Minibinder mutations against the probable chemoreceptor glutamine deamidase CheD

The target was the probable chemoreceptor glutamine deamidase CheD, from Bacteria candidate phyla.

Target sequence: MNNNISINTGEAATSKGSGVLETSGIGSCLVIILFDEKTNVGGMAHAMLPSRKSVANEQNMNKSAKYVDEAIDILVDDINKLGGDINNLKARIIGGAKMFKILSGDNRGIGFNNIEAAKKKLREVGIMIDSEDTGGTVGRIVKLDIKNGLIEVVKRM

Starting binder sequence: NPYRHTEAQFDELFRMVPRMGVHALKYAANEFRALSFLAPEDNRPLIRELLRESEARLEEFARQ

Structure prediction before any mutation:
């Protein structure tokens, strides 16, 4: 059965044993993948903003995958519910580009802040980053195959 | 607020969006969406307008 799950910005999804998770339009946003190789439980989030503190007047109290730090918490909780173990999780982070200089509000930009928020949060929860494909000026498309934990990243030239 | 844009920058963005191809629009729309949460309140109406225009153009491409 085809289990392609398309993840929009601000969303997260998890799966056990099978399924292909994919997301596109990754500029300054950050894709966070957590995968437990022992159980083949994993997930993907497409986060947009470093943290809730980055946003003035956010009044929704529910956790949201649009924030990097909360996306990581959501993925860990959902993976645990599917039988994954935080002690086995490896992370991959993809994205955080600066594609449009005119849109940058400072020298570091949204992408840099997303990358740093992810590294800080993953360090705090004790999850090792297995690989990263971050920064630069190039957009990305990402697929994760839950069956084997393999990732495909497509970049523009 | 580090996400503030000037009137001149908004003028240029409004000129650029109508000339973007479908791939550039996808990335630009996502950037405008992030900025709609981050920008100072007085910038947000213009950011939302840029987002709406980008989404409308993406819909036009999808119907061709």
């Amino acid at each position: 059965m085809n289990n392609n799950i398309s993840i929009n910005t601000g969303e997260a999804a998890t799966s056990k044993g099978s399924g292909v998770l994919e997301t596109s339009g990754i500029g300054s946003c950050l894709v966070i993948i957590l995968f437990d190789e022992k159980t083949n439980v994993g997930g993907m989030a497409h986060a947009m903003l470093p943290s809730r503190k980055s946003v003035a007047n956010e009044q929704n109290m529910n956790k949201s995958a649009k924030y990097v730090d909360e996306a990581i918490d959501i993925l860990v909780d959902d993976i645990n519910k599917l039988g994954g173990d935080i002690n086995n999780l490896k992370a991959r982070i993809i994205g955080g580009a600066k594609m449009f200089k005119i849109l940058s509000g400072d020298n570091r930009g949204i992408g840099f802040n997303n990358i740093e928020a992810a590294k800080k949060k993953l360090r705090e929860v004790g999850i090792m980053i297995d690989s990263e494909d971050t920064g630069g000026t190039v957009g990305r498309i990402v697929k994760l195959d839950i069956k084997n934990g393999l990732i495909e990243v497509v970049k523009r030239m | 607020n580090p996400y503030r844009h000037t009137e001149a920058q908004f003028d240029e963005l409004f000129r650029m969006v109508p000339r973007m191809g479908v791939h550039a629009l996808k990335y630009a729309a996502n950037e405008f969406r992030a900025l709609s949460f981050l920008a100072p309140e007085d910038n947000r109406p213009l950011i939302r307008e840029l987002l709406r225009e980008s989404e409308a153009r993406l819909e036009e491409f999808a119907r061709q």

All structures and outcomes described here were predicted by a model rather than measured, and real binding may differ.

Round 1 changed the binder's His5 to Gln and Ala28 to Met, and the design ranked better than the start, becoming the parent. In the second helix, Met28 kept alanine's contact with target Phe100 and also reached Leu103. In the opening loop, Gln5 still lay against target Leu103 but lost histidine's hydrogen bonds to the target backbone. Fuller hydrophobic packing may explain the gain, though neither mutation was tested alone.

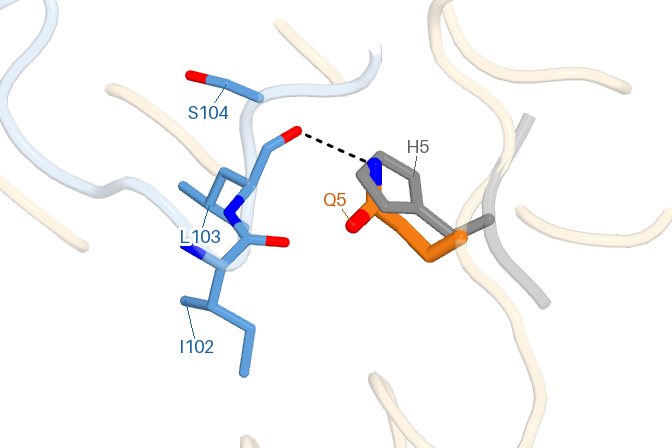
His5 to Gln, with the old side chain gray, the new one orange, and target Ile102, Leu103 and Ser104 blue. In every panel, a dashed line is a polar contact in that particular model; some don't hold up in repeat predictions, and the text doesn't count them.

Round 2 tried Pro2 to Arg and Arg33 to Asn, which left predicted affinity about the same and the parent in place. Arg2, in the loop, formed a backbone-to-backbone hydrogen bond with target Gly105, which proline had only grazed. Asn33, in the second helix, rested on target Met48 as arginine had.

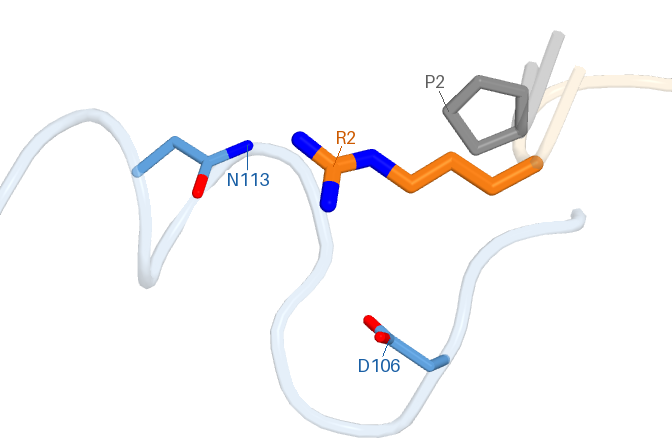
Pro2 to Arg, shown with target Asp106 and Asn113.

In round 3, Glu31 to Ile and Leu38 to Met ranked far worse and were dropped. In the parent's second helix, Glu31 hydrogen bonded to the side chain and backbone of target Ser28, while Leu38 sat against target Leu49, Ser54 and Ile110. Isoleucine cannot make those side-chain bonds, a plausible cause, but the model could not place this binder reliably, so its new contacts were unknown.

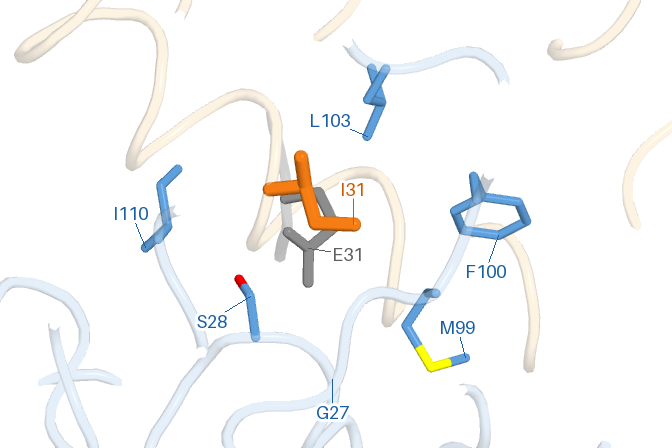
Glu31 to Ile, shown with target Ser28, Phe100 and Leu103.

Round 4 combined Pro2 to Ala, Leu13 to Asp and Asn30 to Gln. Predicted affinity was lower, and the parent stayed. Leu13, in the first helix, had nestled against target Ile102 and Leu103, whereas Asp13 only brushed Ile102; a charged group probably suited this greasy patch poorly. Gln30 kept the hydrogen bond to the backbone of target Gly25 but lost contact with Thr9, and Ala2 had no lasting contact.

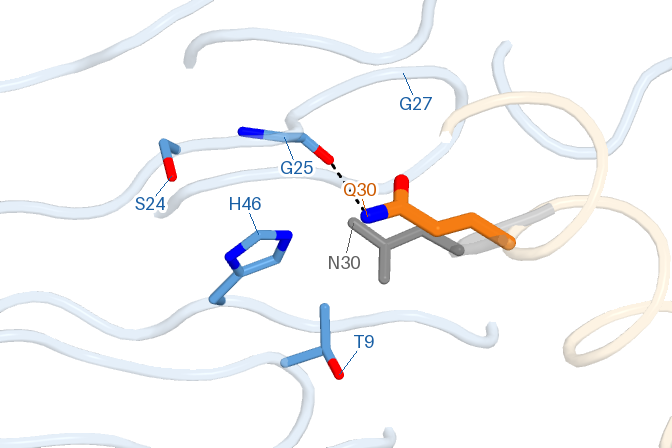
Asn30 to Gln, shown with target Thr9, Gly25 and His46.

Round 5 made Glu12 to Leu and Phe32 to Tyr, a pair that ranked worse and was set aside. Tyr32 leaned more fully on target Leu103 than phenylalanine had, but Leu12 gave up glutamate's contact with target Ile102. Binder Leu13 and Met16 also came off Ile102, suggesting that the first helix had loosened.

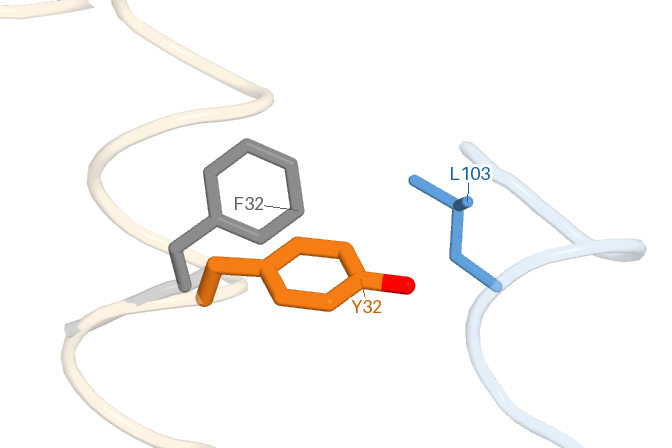
Phe32 to Tyr, shown with target Leu103.

With Met28 to Val and Leu38 to Ile, round 6 ranked about level with the parent, which was retained. Val28 held target Phe100 but no longer reached Leu103, which binder Phe32 now covered. Ile38 met the same target residues as leucine, consistent with a site that accepts a branched hydrophobic side chain of this size.

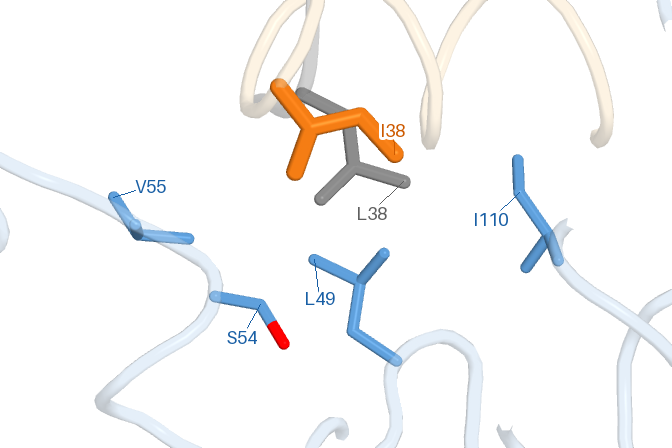
Leu38 to Ile, shown with target Leu49, Ser54 and Ile110.

Round 7 introduced Ala24 to Gln and Phe37 to Tyr, and the design was predicted to bind more tightly. Both second-helix mutations were carried forward. Tyr37 preserved the ring's contacts with target Met48, Leu49, Val55 and Lys66, and added a hydrogen bond to Lys66. Gln24 only skimmed target Met99, Phe100 and Met157. The new hydroxyl seemed the likelier contributor, although its effect was not isolated.

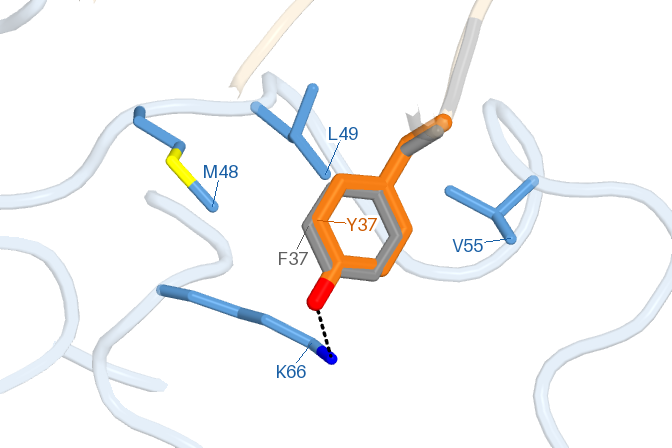
Phe37 to Tyr, shown with target Met48, Leu49, Val55 and Lys66.

Glu31 to Gln and Arg33 to Val, in round 8, lowered predicted affinity and were not kept. Gln31 still hydrogen bonded to the side chain of target Ser28 but lost the bond to its backbone, perhaps because an amide cannot accept hydrogen bonds on both arms as a carboxylate can. Val33 stayed on target Met48, while binder Tyr37 lost its contact there.

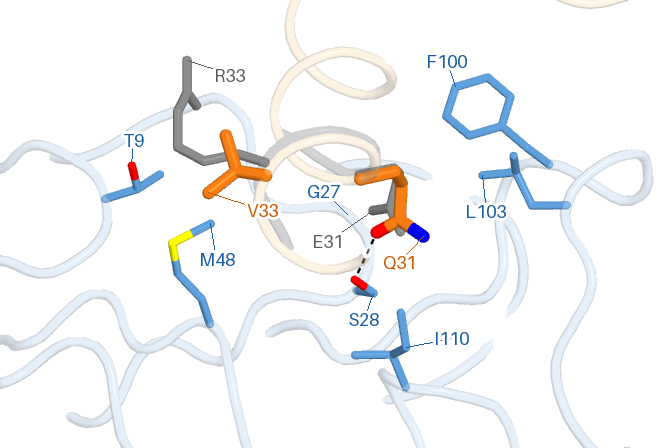
Glu31 to Gln and Arg33 to Val, shown with target Ser28, Met48 and Leu103.

Round 9 brought Arg4 to Asn, Gln24 to Met and Tyr27 to Val; the design ranked better and became the parent. Met24 settled onto target Met99, Phe100 and Met157, which glutamine had hardly reached. Val27, also in the second helix, kept tyrosine's contacts with target Gly25, Ile26, Met99 and Phe100 while releasing Gly139 and Arg156. Asn4 lost the loop's backbone hydrogen bond to target Ser104. A snugger fit around binder positions 24 and 27 may have outweighed these losses.

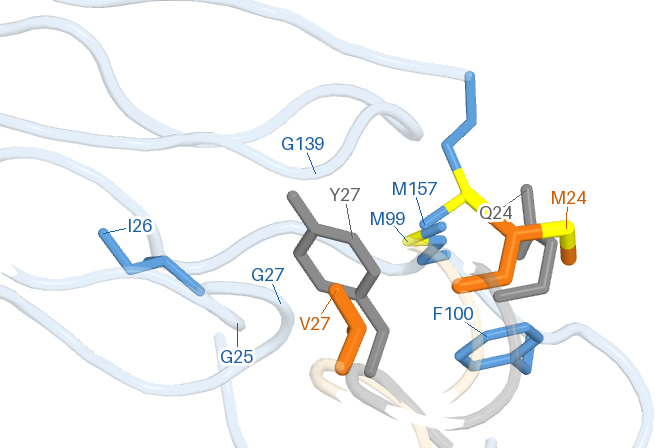
Tyr27 to Val and Gln24 to Met, shown with target Ile26, Met99, Phe100 and Met157.

In round 10, Pro2 to Leu and Val27 to Gln gave a much lower predicted affinity, so the parent stood. Gln27 touched target Gly25 and Gly27 but lost valine's packing against Ile26, Met99 and Phe100. The binder shifted on the target, and the previously free position 2 met target Ile102. A polar amide was probably a poor match for valine's hydrophobic site, though Leu2 may also have encouraged the move.

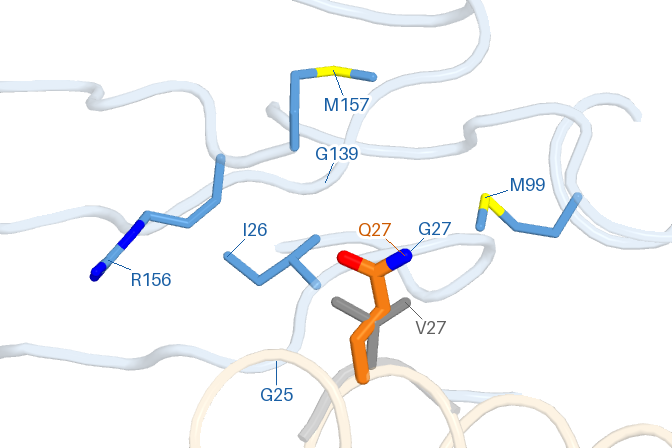
Val27 to Gln, shown with target Gly25, Ile26, Gly27 and Met99.

Round 11 changed Met24 to Gln and Arg33 to Met. Predicted affinity was higher, and both passed into the parent. Gln24 lost target Phe100 but this time sat well against Met99 and Met157. Met33 spanned target Met48 and Thr9, where arginine had met only Met48, and binder Asn30 gained a hydrogen bond to Thr9. Closer engagement of that threonine was a possible reason for the gain.

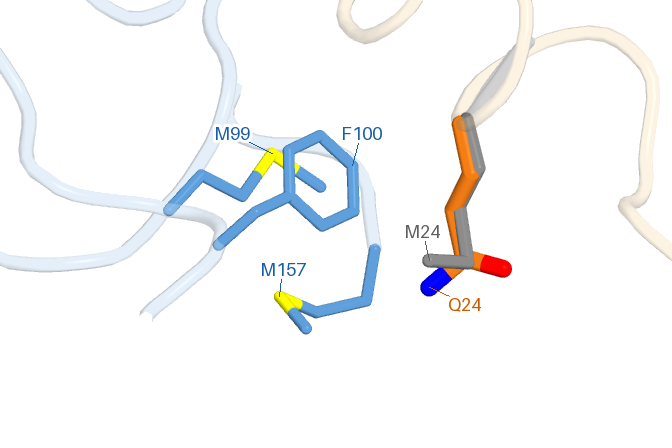
Met24 to Gln, shown with target Met99, Phe100 and Met157.

His23 to Tyr and Met28 to Tyr ranked worse in round 12 and were discarded. Tyr23, in the second helix, reached target Ile141 but lacked histidine's hydrogen bond to Arg156. Tyr28 traded target Leu103 for Met99, while binder Gln24 lost Met99 and binder Met20 lost target Phe100. The larger rings may have crowded their neighbours.

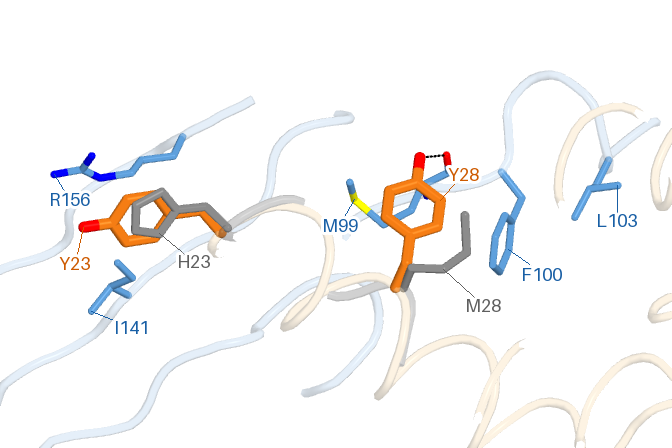
His23 to Tyr and Met28 to Tyr, shown with target Met99, Phe100, Ile141 and Arg156.

Round 13 tested Gln24 to Leu, Asn30 to Leu and Leu38 to Thr. The design was predicted to bind more weakly and went no further. Leu24 kept target Met157 but lost Met99. Leu30 remained beside target Thr9, Gly25 and Cys29 without asparagine's hydrogen bonds, and the smaller Thr38 made only glancing contact with target Leu49 and Ile110. The binder also moved, and either lost polar bonds or lost packing could have been responsible.

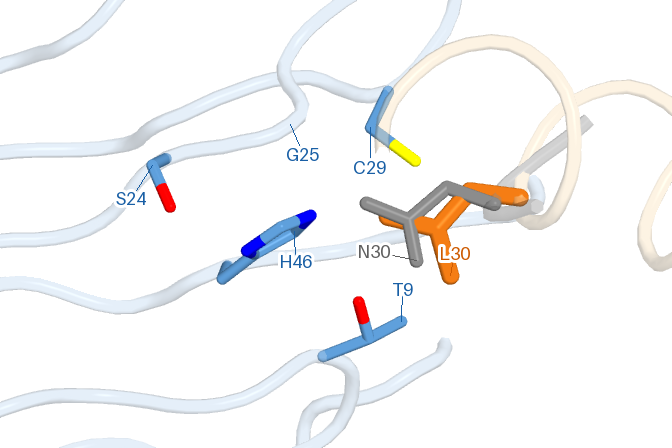
Asn30 to Leu, shown with target Thr9, Gly25 and Cys29.

Round 14 paired Asn30 to Gln with Ala34 to Met and ranked far worse, leaving the parent unchanged. Gln30 kept the hydrogen bonds to target Thr9 and Gly25 and added others to His46 and the Ser24 backbone. Met34 pressed against target Ser28, Cys29, Met48 and Ile110, whereas alanine had made little contact. These richer contacts did not explain the drop, although binder Glu31 lost its packing on target Ser28, hinting at crowding.

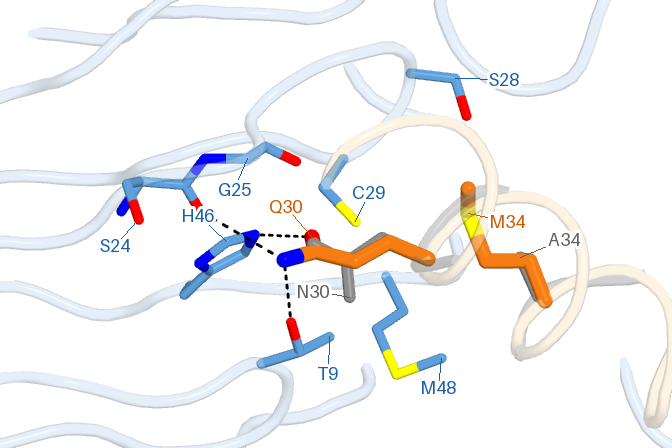
Asn30 to Gln and Ala34 to Met, shown with target Thr9, Ser28, His46 and Met48.

After Lys26 to Ser and Leu38 to Gly in round 15, predicted affinity was far lower, and neither was kept. Position 26 was marginal to the interface with either residue. Gly38 left leucine's site on target Leu49, Ser54 and Ile110 largely empty. Glycine also tends to destabilize helices, so this mutation was the likelier cause.

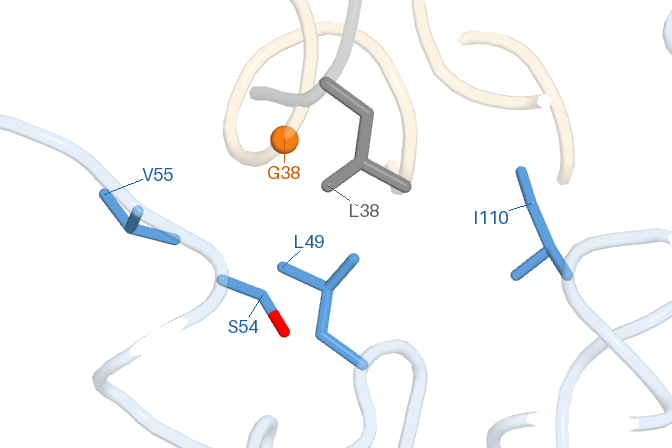
Leu38 to Gly, shown with target Leu49, Ser54, Val55 and Ile110.

Round 16, with Gln24 to Val and Tyr37 to Asn, ranked worse and did not replace the parent. Val24 exchanged target Met99 for Phe100. Asn37 retained target Leu49 and Val55 but lost Met48 and Lys66, including the hydrogen bond. The short amide apparently could not span the surface that the ring had covered.

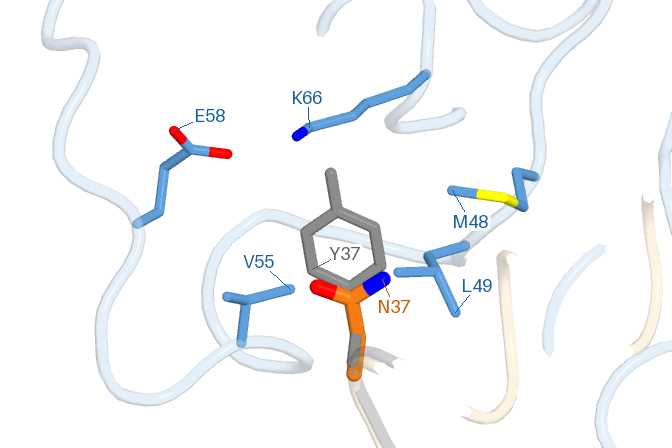
Tyr37 to Asn, shown with target Met48, Leu49, Val55 and Lys66.

Round 17 made Gln9 to Leu and Leu35 to Thr; the design was predicted to bind much more weakly and was dropped. In the first helix, Leu9 left target Ile102 for Phe100 and Leu103. In the second, Thr35 kept target Leu103 but lost Ile110. Binder Tyr3, Gln5 and Glu12 also lost contacts, suggesting that the pair had unsettled the opening loop and first helix.

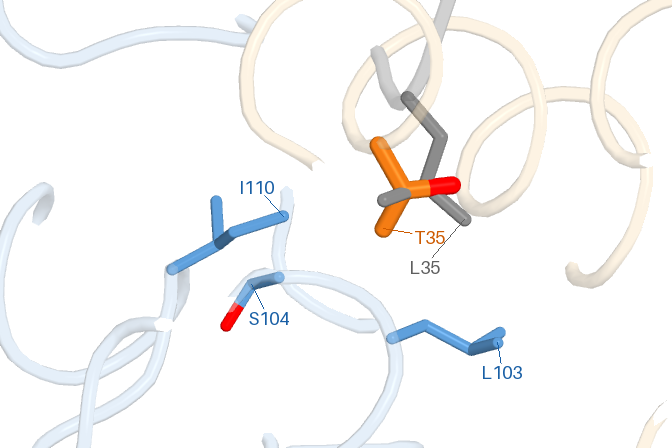
Leu35 to Thr, shown with target Leu103, Ser104 and Ile110.

In round 18, Gln5 to Met and Val27 to Leu ranked worse, and the parent remained. Met5 could not reproduce glutamine's hydrogen bonds to the backbone of target Ile102 and Leu103. Leu27 kept valine's contacts and added target Gly139, but binder Met20, Gln24 and Glu31 each lost some packing. The missing bonds, the extra bulk or both may have mattered.

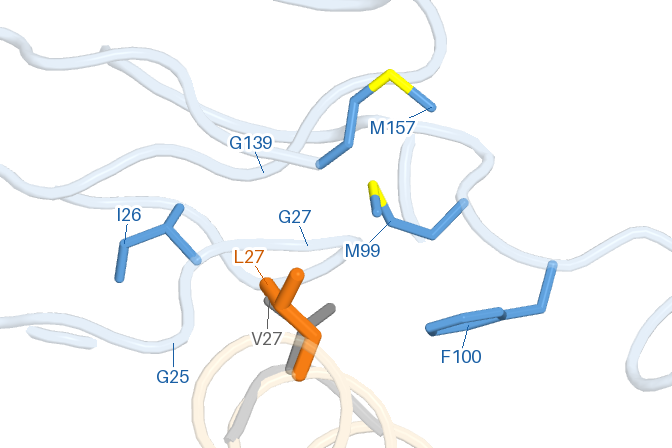
Val27 to Leu, shown with target Ile26, Met99, Phe100 and Gly139.

The best design was the parent from round 11, which ranked far better than the start and had a confidently predicted interface. It carried Arg4 to Asn, His5 to Gln, Ala24 to Gln, Tyr27 to Val, Ala28 to Met, Arg33 to Met and Phe37 to Tyr.

Final binder sequence: NPYNQTEAQFDELFRMVPRMGVHQLKVMANEFMALSYLAPEDNRPLIRELLRESEARLEEFARQ

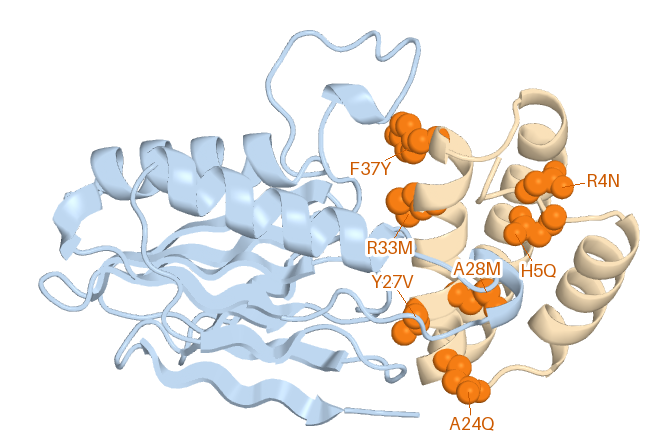
The final complex, with the target pale blue, the binder pale orange and side chains that differ from the start as orange spheres.

The predictions favored a binder whose second helix carried most of the interface, although every mutation came with others, so preferences at single positions remained inferences. Around target Ile26, Met99 and Phe100, they favored compact, nonpolar Val27, Met or Val at 28, and Gln or Met at 24. Further along the helix, they favored Leu35 over target Leu103 and Ile110, Leu or Ile at 38 against target Leu49 and Ile110, and Met33 between target Thr9 and Met48. The preferred polar anchors were Glu31 for target Ser28, Asn30 for target Thr9 and Gly25, His23 for target Arg156, and Tyr37 for target Lys66. Outside that helix, they favored holding target Ile102 and Leu103 through hydrogen bonds from binder Gln5 and packing from Gln9, Glu12 and Leu13.

The predictions disfavored designs that replaced binder Asn30 or Glu31, put polar residues at 13, 27 or 35, shrank 37 or 38, or added bulk at 23, 28 or 34 beyond that of the final design. Designs with hydrophobic replacements at 5, 9 or 12 also ranked worse. On this target, extra contacts alone were a poor guide to predicted affinity, and the models favored side chains that matched each site in both size and polarity.